Designing a nanobody against a Hymenobacter lipocalin-like domain-containing protein

Target sequence: MPRFLSLLLLSLTLLTAACKKEESKPKPSIEGRWTLKELVDYEYDAEGKLLTQKSDSSPAALYFYTVISKDSILFYDVKDNSPLGGDKLTYLSSDTFTYSSVTVVVKELTDHKLVLRYPSRNRTAGRPYHEFEDVYSR

Starting nanobody, numbered sequentially like the target: EVQLVESGGGLVQAGESLRLSCAASGSISIHSYWGWYRQPPGKQREGVAAIMRGGATLYAESVKGRFAISKANAKNTVYLQMNSLRPEDTAVYYCKVREFSTEYWGQGTQVTVSS

Computed backbone of the complex, before any changes:
């Protein structure tokens, strides 16, 4: 049936036209100054099931901001912009880096939001554990 | 309520070492932020060293390589080891602990470094 085959080809053509390659947007850069907006504490049982989630977005808890460059992460006191310290930043992958012997996962990065996840460092099998997120904006 | 007591300050010669201690009364979670701050004579208080709630240790550039912060969770105590002291390190040193929205400060301990 050539008309049936033609209809199938037309629908396939429309699907390929509808699936036109979207132009990729430039990826957001992690570099720059980031304002702390929320501190999150996740508690898990030994099997990895979430037990509690506690967050704080009060002004008193939002004590510092961070400045990230290609090879460093720096922290500053929001009260007077005094430096709290910093360290060299080493990437393990596109979304994972280390500083000061801690591993950090970039859970979210947009032009205006950054979420840094801190996995448990020394988790003991059979014990509950905590992980943290620091939520930033700019 | 938590109270912080600093100790270990004193008068020393340039090049010598001191170890500061900050003992907390009351329950402090292992996820807390601990920091050492100092106020030099006639200057504003400034951050010196910190342990972030994820365990990262941070230092001001002026003390990096000379000072070391550590924590003994079983003693509910944080330490600041200060090596190769300089006259510019003369200040009142303060301990701070923060758990989310709650911030606790010690009364301070004087460190004086003579040339």

All structures and binding outcomes described here come from computation, and none has been measured.

The first variant, H31I/R53K/G54M, underperforms the starting design in silico. In that parent, CDR1 residue H31 rests on target F132. CDR2 residue R53 lies against target L39 and F132, hydrogen-bonds to the backbone of V40 and E133, and forms a salt bridge with D134. Lysine keeps the charge but may not reproduce arginine's spread of hydrogen bonds. The variant cannot be placed reliably on the target, so the cause stays open.

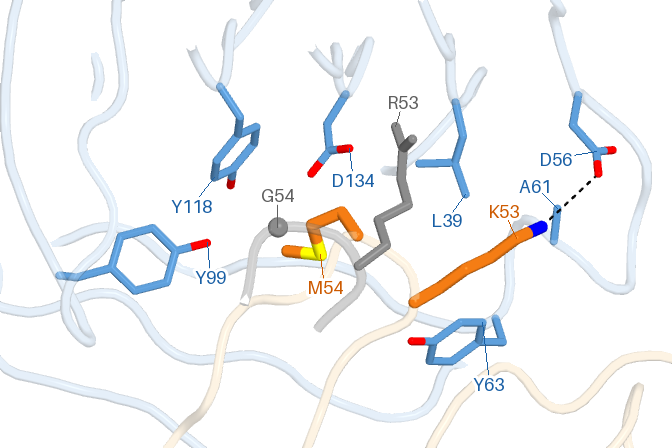
R53K and G54M near target L39, Y118 and D134, with old side chains gray, new ones orange and target residues blue. Throughout, dashed lines are the polar contacts of just the one model drawn; the description keeps to bonds found in a majority of the models.

G54L/S101A underperforms by a wide margin in silico, again without a dependable binding mode. The parent's G54 only grazes target V102, R121 and F132, and leucine may be too bulky there. In CDR3, S101 bonds to target D56 through its backbone, which alanine could also do, so suspicion leans toward G54L.

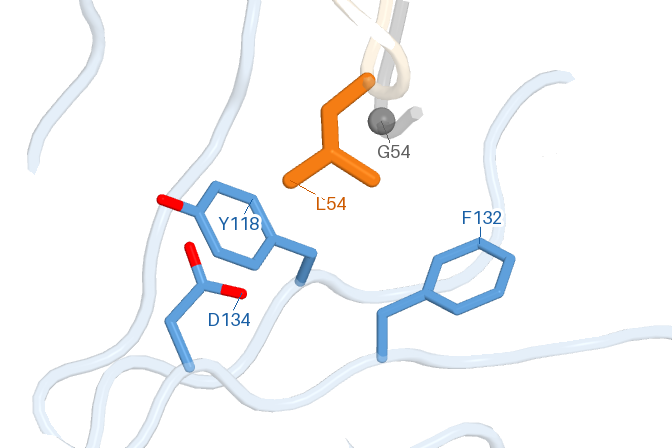
G54L with target Y118, F132 and D134.

R53Y/A56V also underperforms in silico. Tyrosine cannot replace the salt bridge from R53 to target D134, while valine enlarges a side chain that sits against target Y99 and V102. The variant's placement is too uncertain to show which matters.

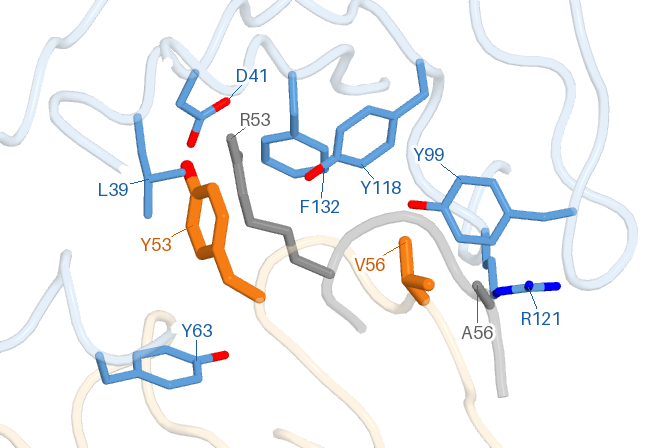
R53Y and A56V with target L39, Y99, Y118 and F132.

A56I/F100K outperforms the parent in silico and replaces it. I56 keeps alanine's contacts with target Y99 and V102 and also reaches Y118, plausibly filling this hydrophobic patch better. In CDR3, K100 touches target A60, whereas phenylalanine lay on L39, D41, S55 and D56. Nearby, binder R98 trades a backbone hydrogen bond with target A60 for a salt bridge to D77. Either change could supply the gain.

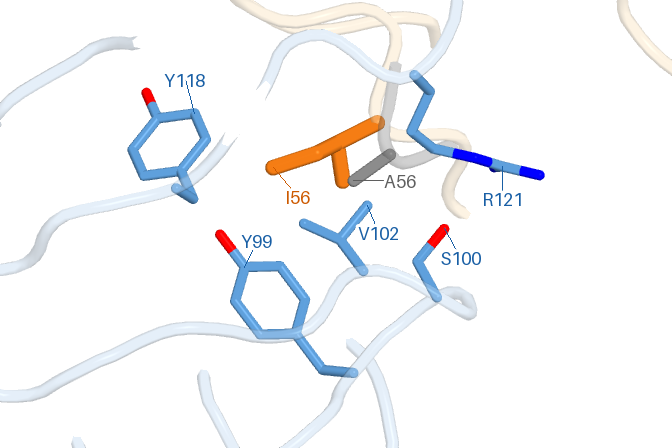
A56I with target Y99, V102, Y118 and R121.

G54R/I56V underperforms the new parent in silico. R54 lies on target Y118 and F132 and pairs with D134, but glycine's backbone hydrogen bond to target R121 is gone. The shorter V56 no longer reaches target Y118. These losses appear to outweigh the added salt bridge.

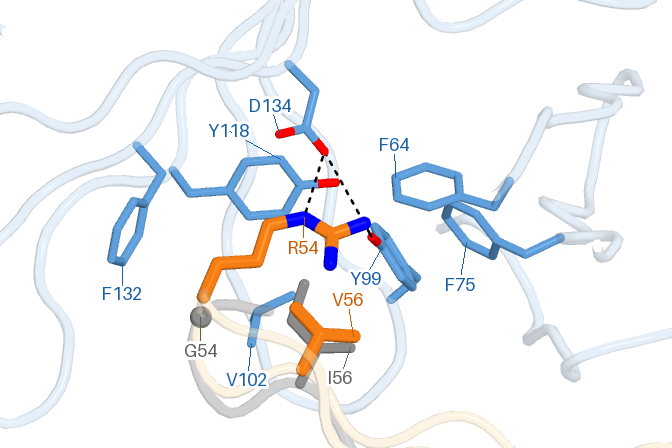
G54R and I56V with target Y99, V102, Y118, F132 and D134.

With L58H/K96W, the design underperforms heavily in silico and has no trustworthy placement. The parent's L58, in CDR2, lies flat against target G85 and G86, a surface that may suit polar histidine poorly. At the base of CDR3, K96 brushes target D77 and L84, so tryptophan removes a positive charge near an acid and adds bulk.

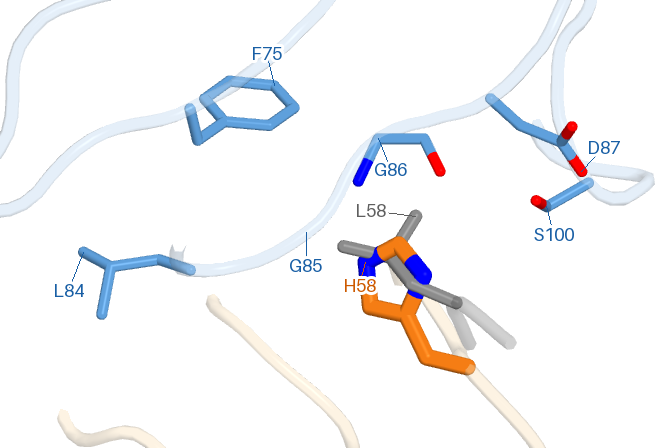
L58H with target F75, L84, G85 and G86.

Y33D/G55L underperforms in silico. In CDR1, Y33 contacts target Y63 and L84 and hydrogen-bonds to the L84 backbone, whereas aspartate offers only a hydrogen bond to Y63. L55 presses on target R121 and F132, where glycine had little contact. The binder shifts, and its R53 loses target L39 and the backbone bonds to V40 and E133, a likely part of the cost.

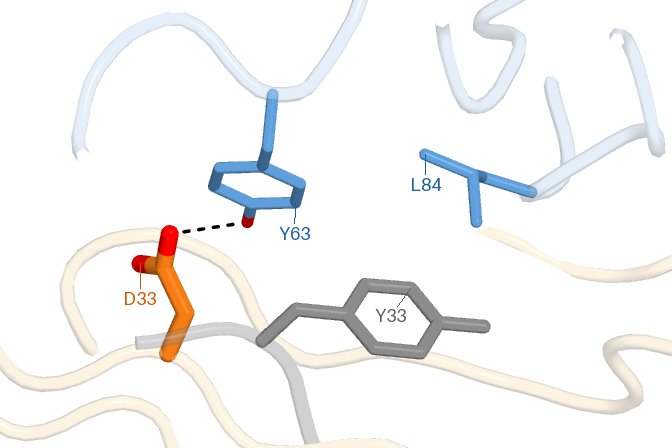
Y33D with target Y63 and L84.

The next variant, S32D/E99T, outperforms in silico and becomes the parent. The contacts do little to explain why: binder position 32 only skims target Y63 before and after, and position 99 has no lasting contact in either form. Binder K100 does gain a contact with target A61.

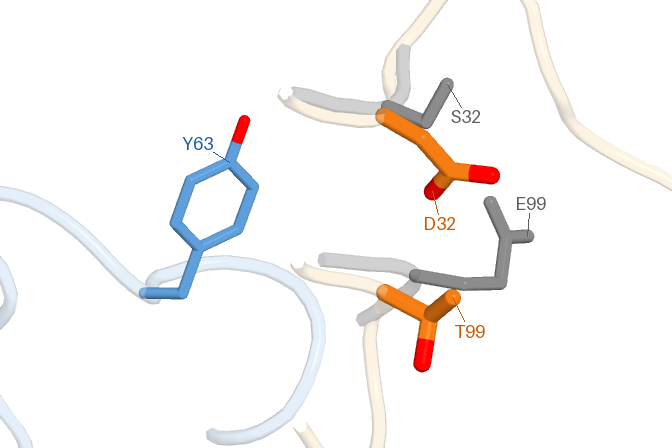
S32D beside target Y63.

Y33M/L58S underperforms sharply in silico. M33 keeps target Y63 but loses both the packing and the hydrogen bond with L84. The parent's L58 spans target F75, G85, G86 and Y99, while serine reaches only G85. Both changes uncover nonpolar surface, which probably accounts for the drop.

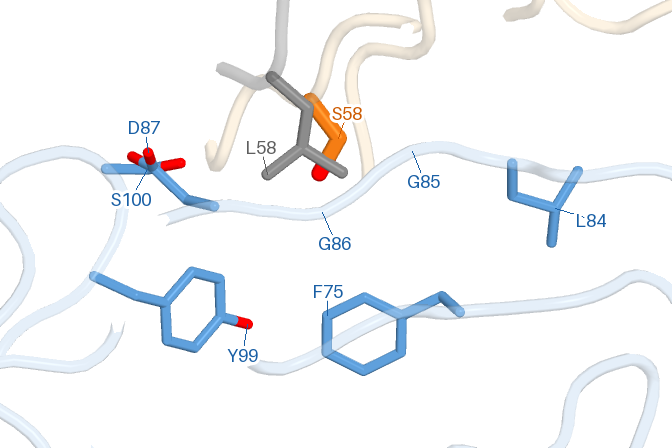
L58S with target F75, G85, G86 and Y99.

Y33F/G54V likewise underperforms by a large margin in silico. F33 still meets target Y63 and L84 but lacks the hydroxyl for the backbone bond. V54 contacts target Y118 and F132 and gives up its backbone bond to R121, although binder G55 picks one up. Binder H31 also loses target D41, and R53 its hydrogen bond to target Y118, suggesting that a branched residue at 54 disturbs its neighbors.

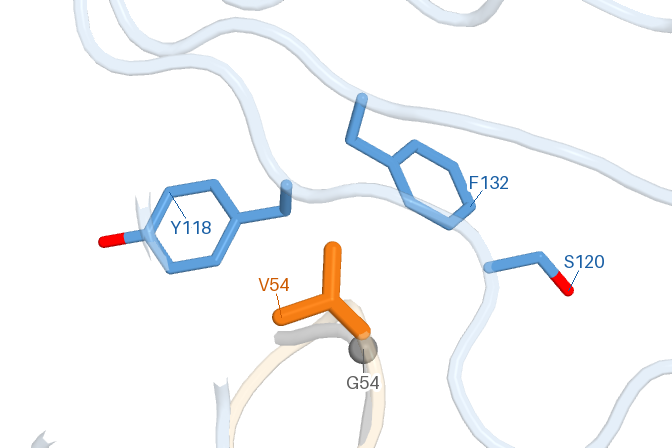
G54V with target Y118, S120 and F132.

In silico, H31Q/Y33R/R98K underperforms the parent. Q31 loses histidine's hydrogen bond to target D41 and its contact with F132. R33 keeps target Y63 but not L84, and K98 stays on Y63 without arginine's salt bridge to D77. Binder M52 and L58 also lose some packing, so the damage is hard to assign.

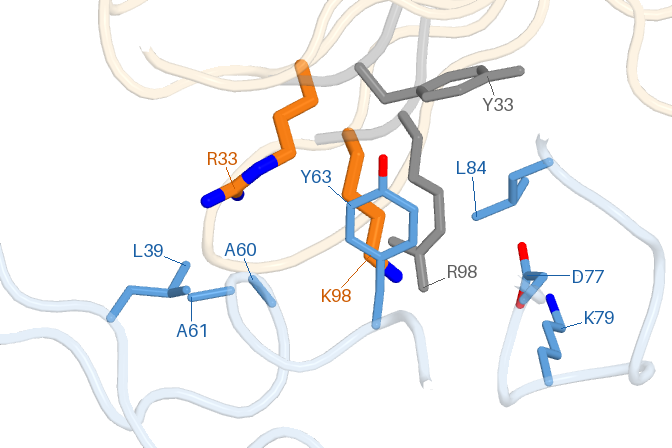
Y33R and R98K with target Y63, D77 and L84.

R98I alone outperforms in silico and is carried forward. Isoleucine gives up the salt bridge to target D77 but holds Y63 and adds L84. Binder K100 loses its salt bridge to target D56 and its contacts with A60 and A61, while S101 moves onto A60. This isolated change suggests that hydrophobic packing between target Y63 and L84 is worth more than the charge pair.

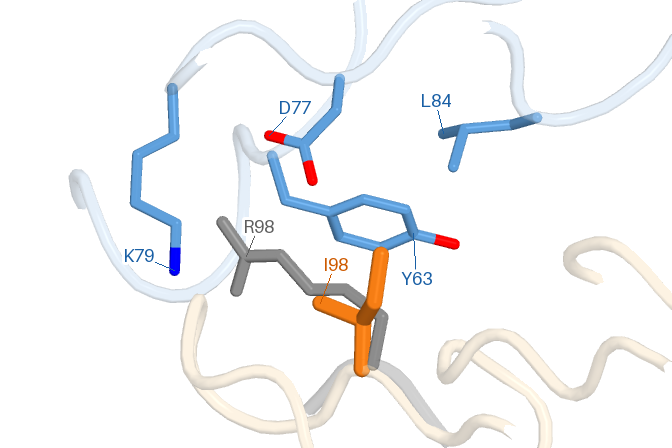
R98I with target Y63, D77, K79 and L84.

H31N/Y33V outperforms that design in silico and is the next parent. N31 moves from target D41 and F132 to L39 and Y63. V33 gives up target Y63 and the L84 backbone bond but nestles against F64 and L84. Binder D32 now hydrogen-bonds to target Y63, and framework Y37 to target S82. Tyrosine at 33 is therefore dispensable in this setting, perhaps because a compact hydrophobic residue lets the neighboring residues settle differently.

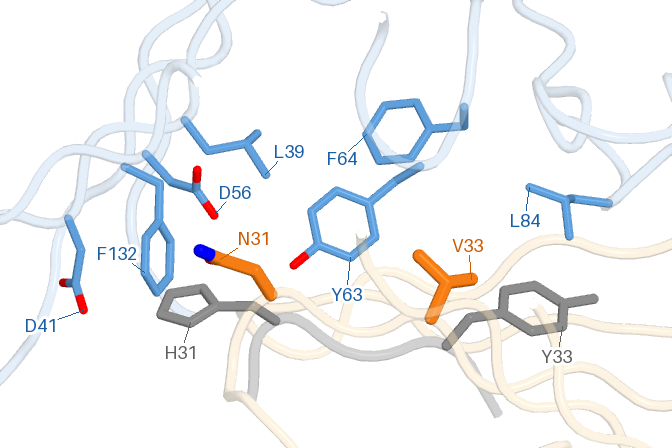
H31N and Y33V with target L39, D41, Y63, F64 and L84.

M52F/T102N/E103D outperforms in silico, and all its changes are kept. In CDR2, F52 retains methionine's contacts with target F64 and F75 and adds L84, as suits an aromatic ring in a hydrophobic cluster. In CDR3, D103 gains a salt bridge with target K79, though like glutamate it sits close to the acidic D77 and D80. N102, like threonine, hardly meets target K79. F52 and D103 are both plausible contributors.

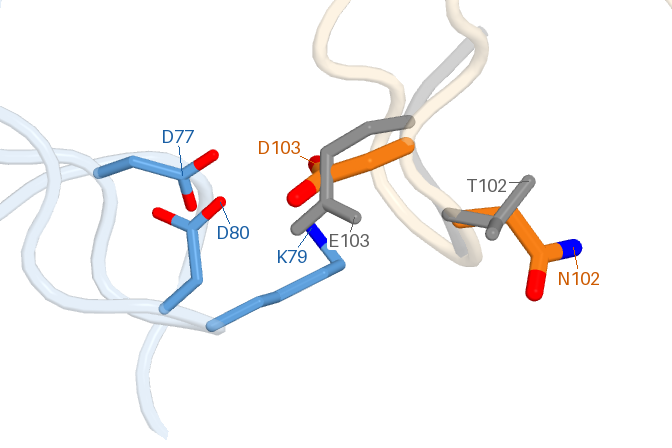
E103D and T102N with target D77, K79 and D80.

D32N performs on a par with the parent in silico and is not adopted. Asparagine loses the hydrogen bond to target Y63, while binder N31 gains one to target D56. The exchange may balance out, and a negative charge at 32 seems unnecessary.

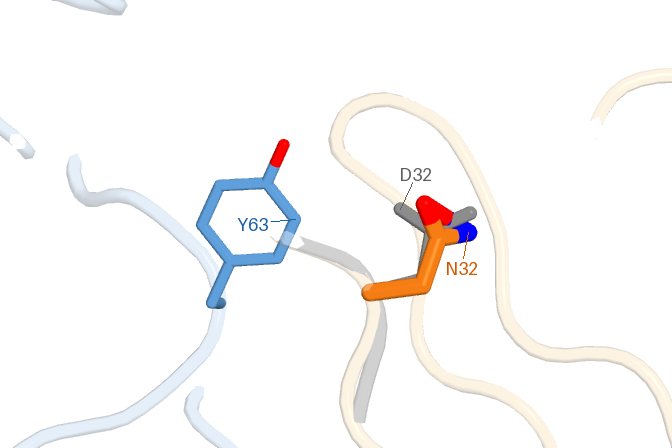
D32N beside target Y63.

Y59N/S101I/N102L makes no clear difference in silico, so the parent stays. Binder position 59 remains at the fringe of target G85 and G86, and positions 101 and 102 at the fringe of K79. Such peripheral side chains appear to tolerate quite different chemistry.

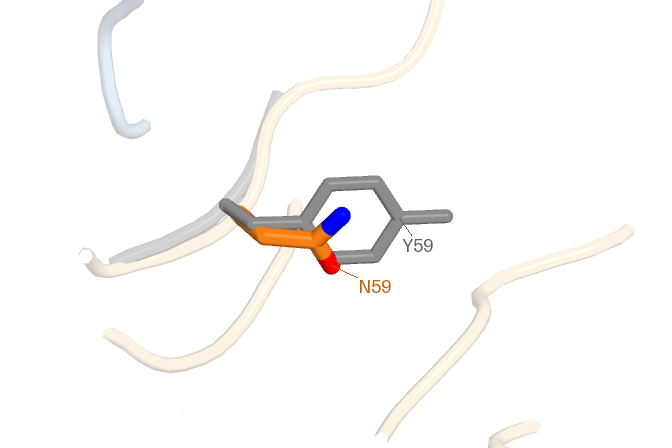
Y59N, with no target residue close enough to be drawn.

T57I/D103W underperforms markedly in silico. I57 preserves threonine's backbone hydrogen bond to target S100. W103 spreads over target Y63, D77, V78 and K79 but forfeits the K79 salt bridge, and binder K100 loses its packing with target D56 and L62. The large ring may displace CDR3, though its effect is not separated from that of T57I.

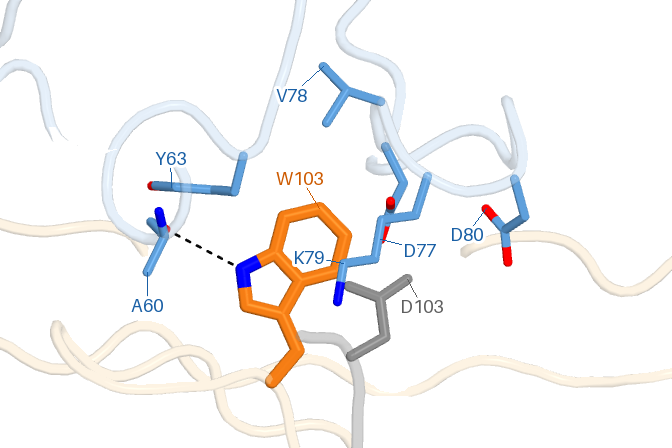
D103W with target Y63, D77, V78 and K79.

G54S roughly matches the parent in silico and is not kept. Serine touches target Y118 and F132 while preserving the backbone bond to R121 that arginine and valine lost. Binder I56 gains target Y99, and R53 loses its hydrogen bond to target Y118. There seems to be room for a small side chain at 54, but no benefit.

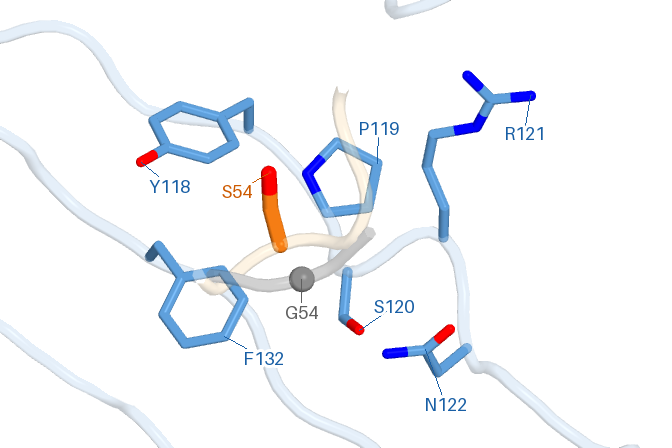
G54S with target Y118, R121 and F132.

The best design is the parent established by M52F/T102N/E103D, which also carries A56I/F100K, S32D/E99T, R98I and H31N/Y33V. It far outperforms the starting nanobody in silico, and its interface is predicted with confidence.

Final sequence: EVQLVESGGGLVQAGESLRLSCAASGSISINDVWGWYRQPPGKQREGVAAIFRGGITLYAESVKGRFAISKANAKNTVYLQMNSLRPEDTAVYYCKVITKSNDYWGQGTQVTVSS

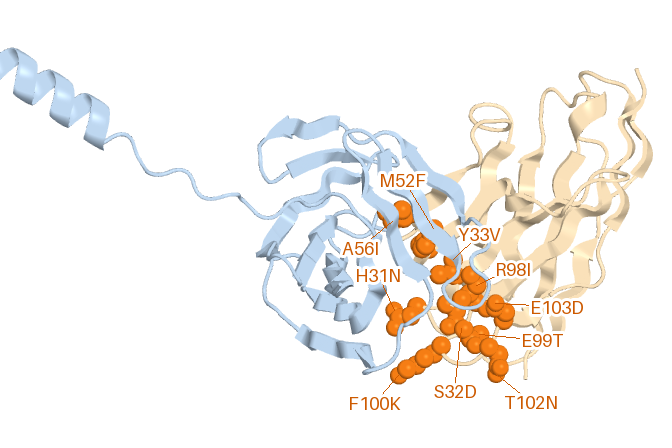
The final complex, with the target pale blue, the binder pale orange and side chains that differ from the start as orange spheres.

The predictions favor a binder that covers the target's Y63, F64, F75 and L84 with well-fitted hydrophobic side chains: valine at 33, phenylalanine at 52 and isoleucine at 98. Of these, only I98 has support from an isolated change. Binder L58 extends the cover to target G85, G86 and Y99, and I56 reaches target V102, Y118 and R121.

Polar contacts surround this core in the model. Binder R53 ties together the target's V40 and E133 backbone, Y118 and D134, while glycine or serine at 54 allows the backbone bond to target R121. Binder K64 pairs with target D87, K96 with D77 and D80, K100 with D56, and D103 with K79. Binder positions 59, 101 and 102 look permissive, and 32 accepts aspartate or asparagine.

The predictions disfavor variants that replace R53, put anything larger than serine at 54, shorten I56, make 58 polar, place a charge at 33 or put tryptophan at 96 or 103, although each of these was tried alongside other changes. Added contacts are no guarantee of better predicted binding, especially when they come at the cost of a neighbor's packing or hydrogen bonds.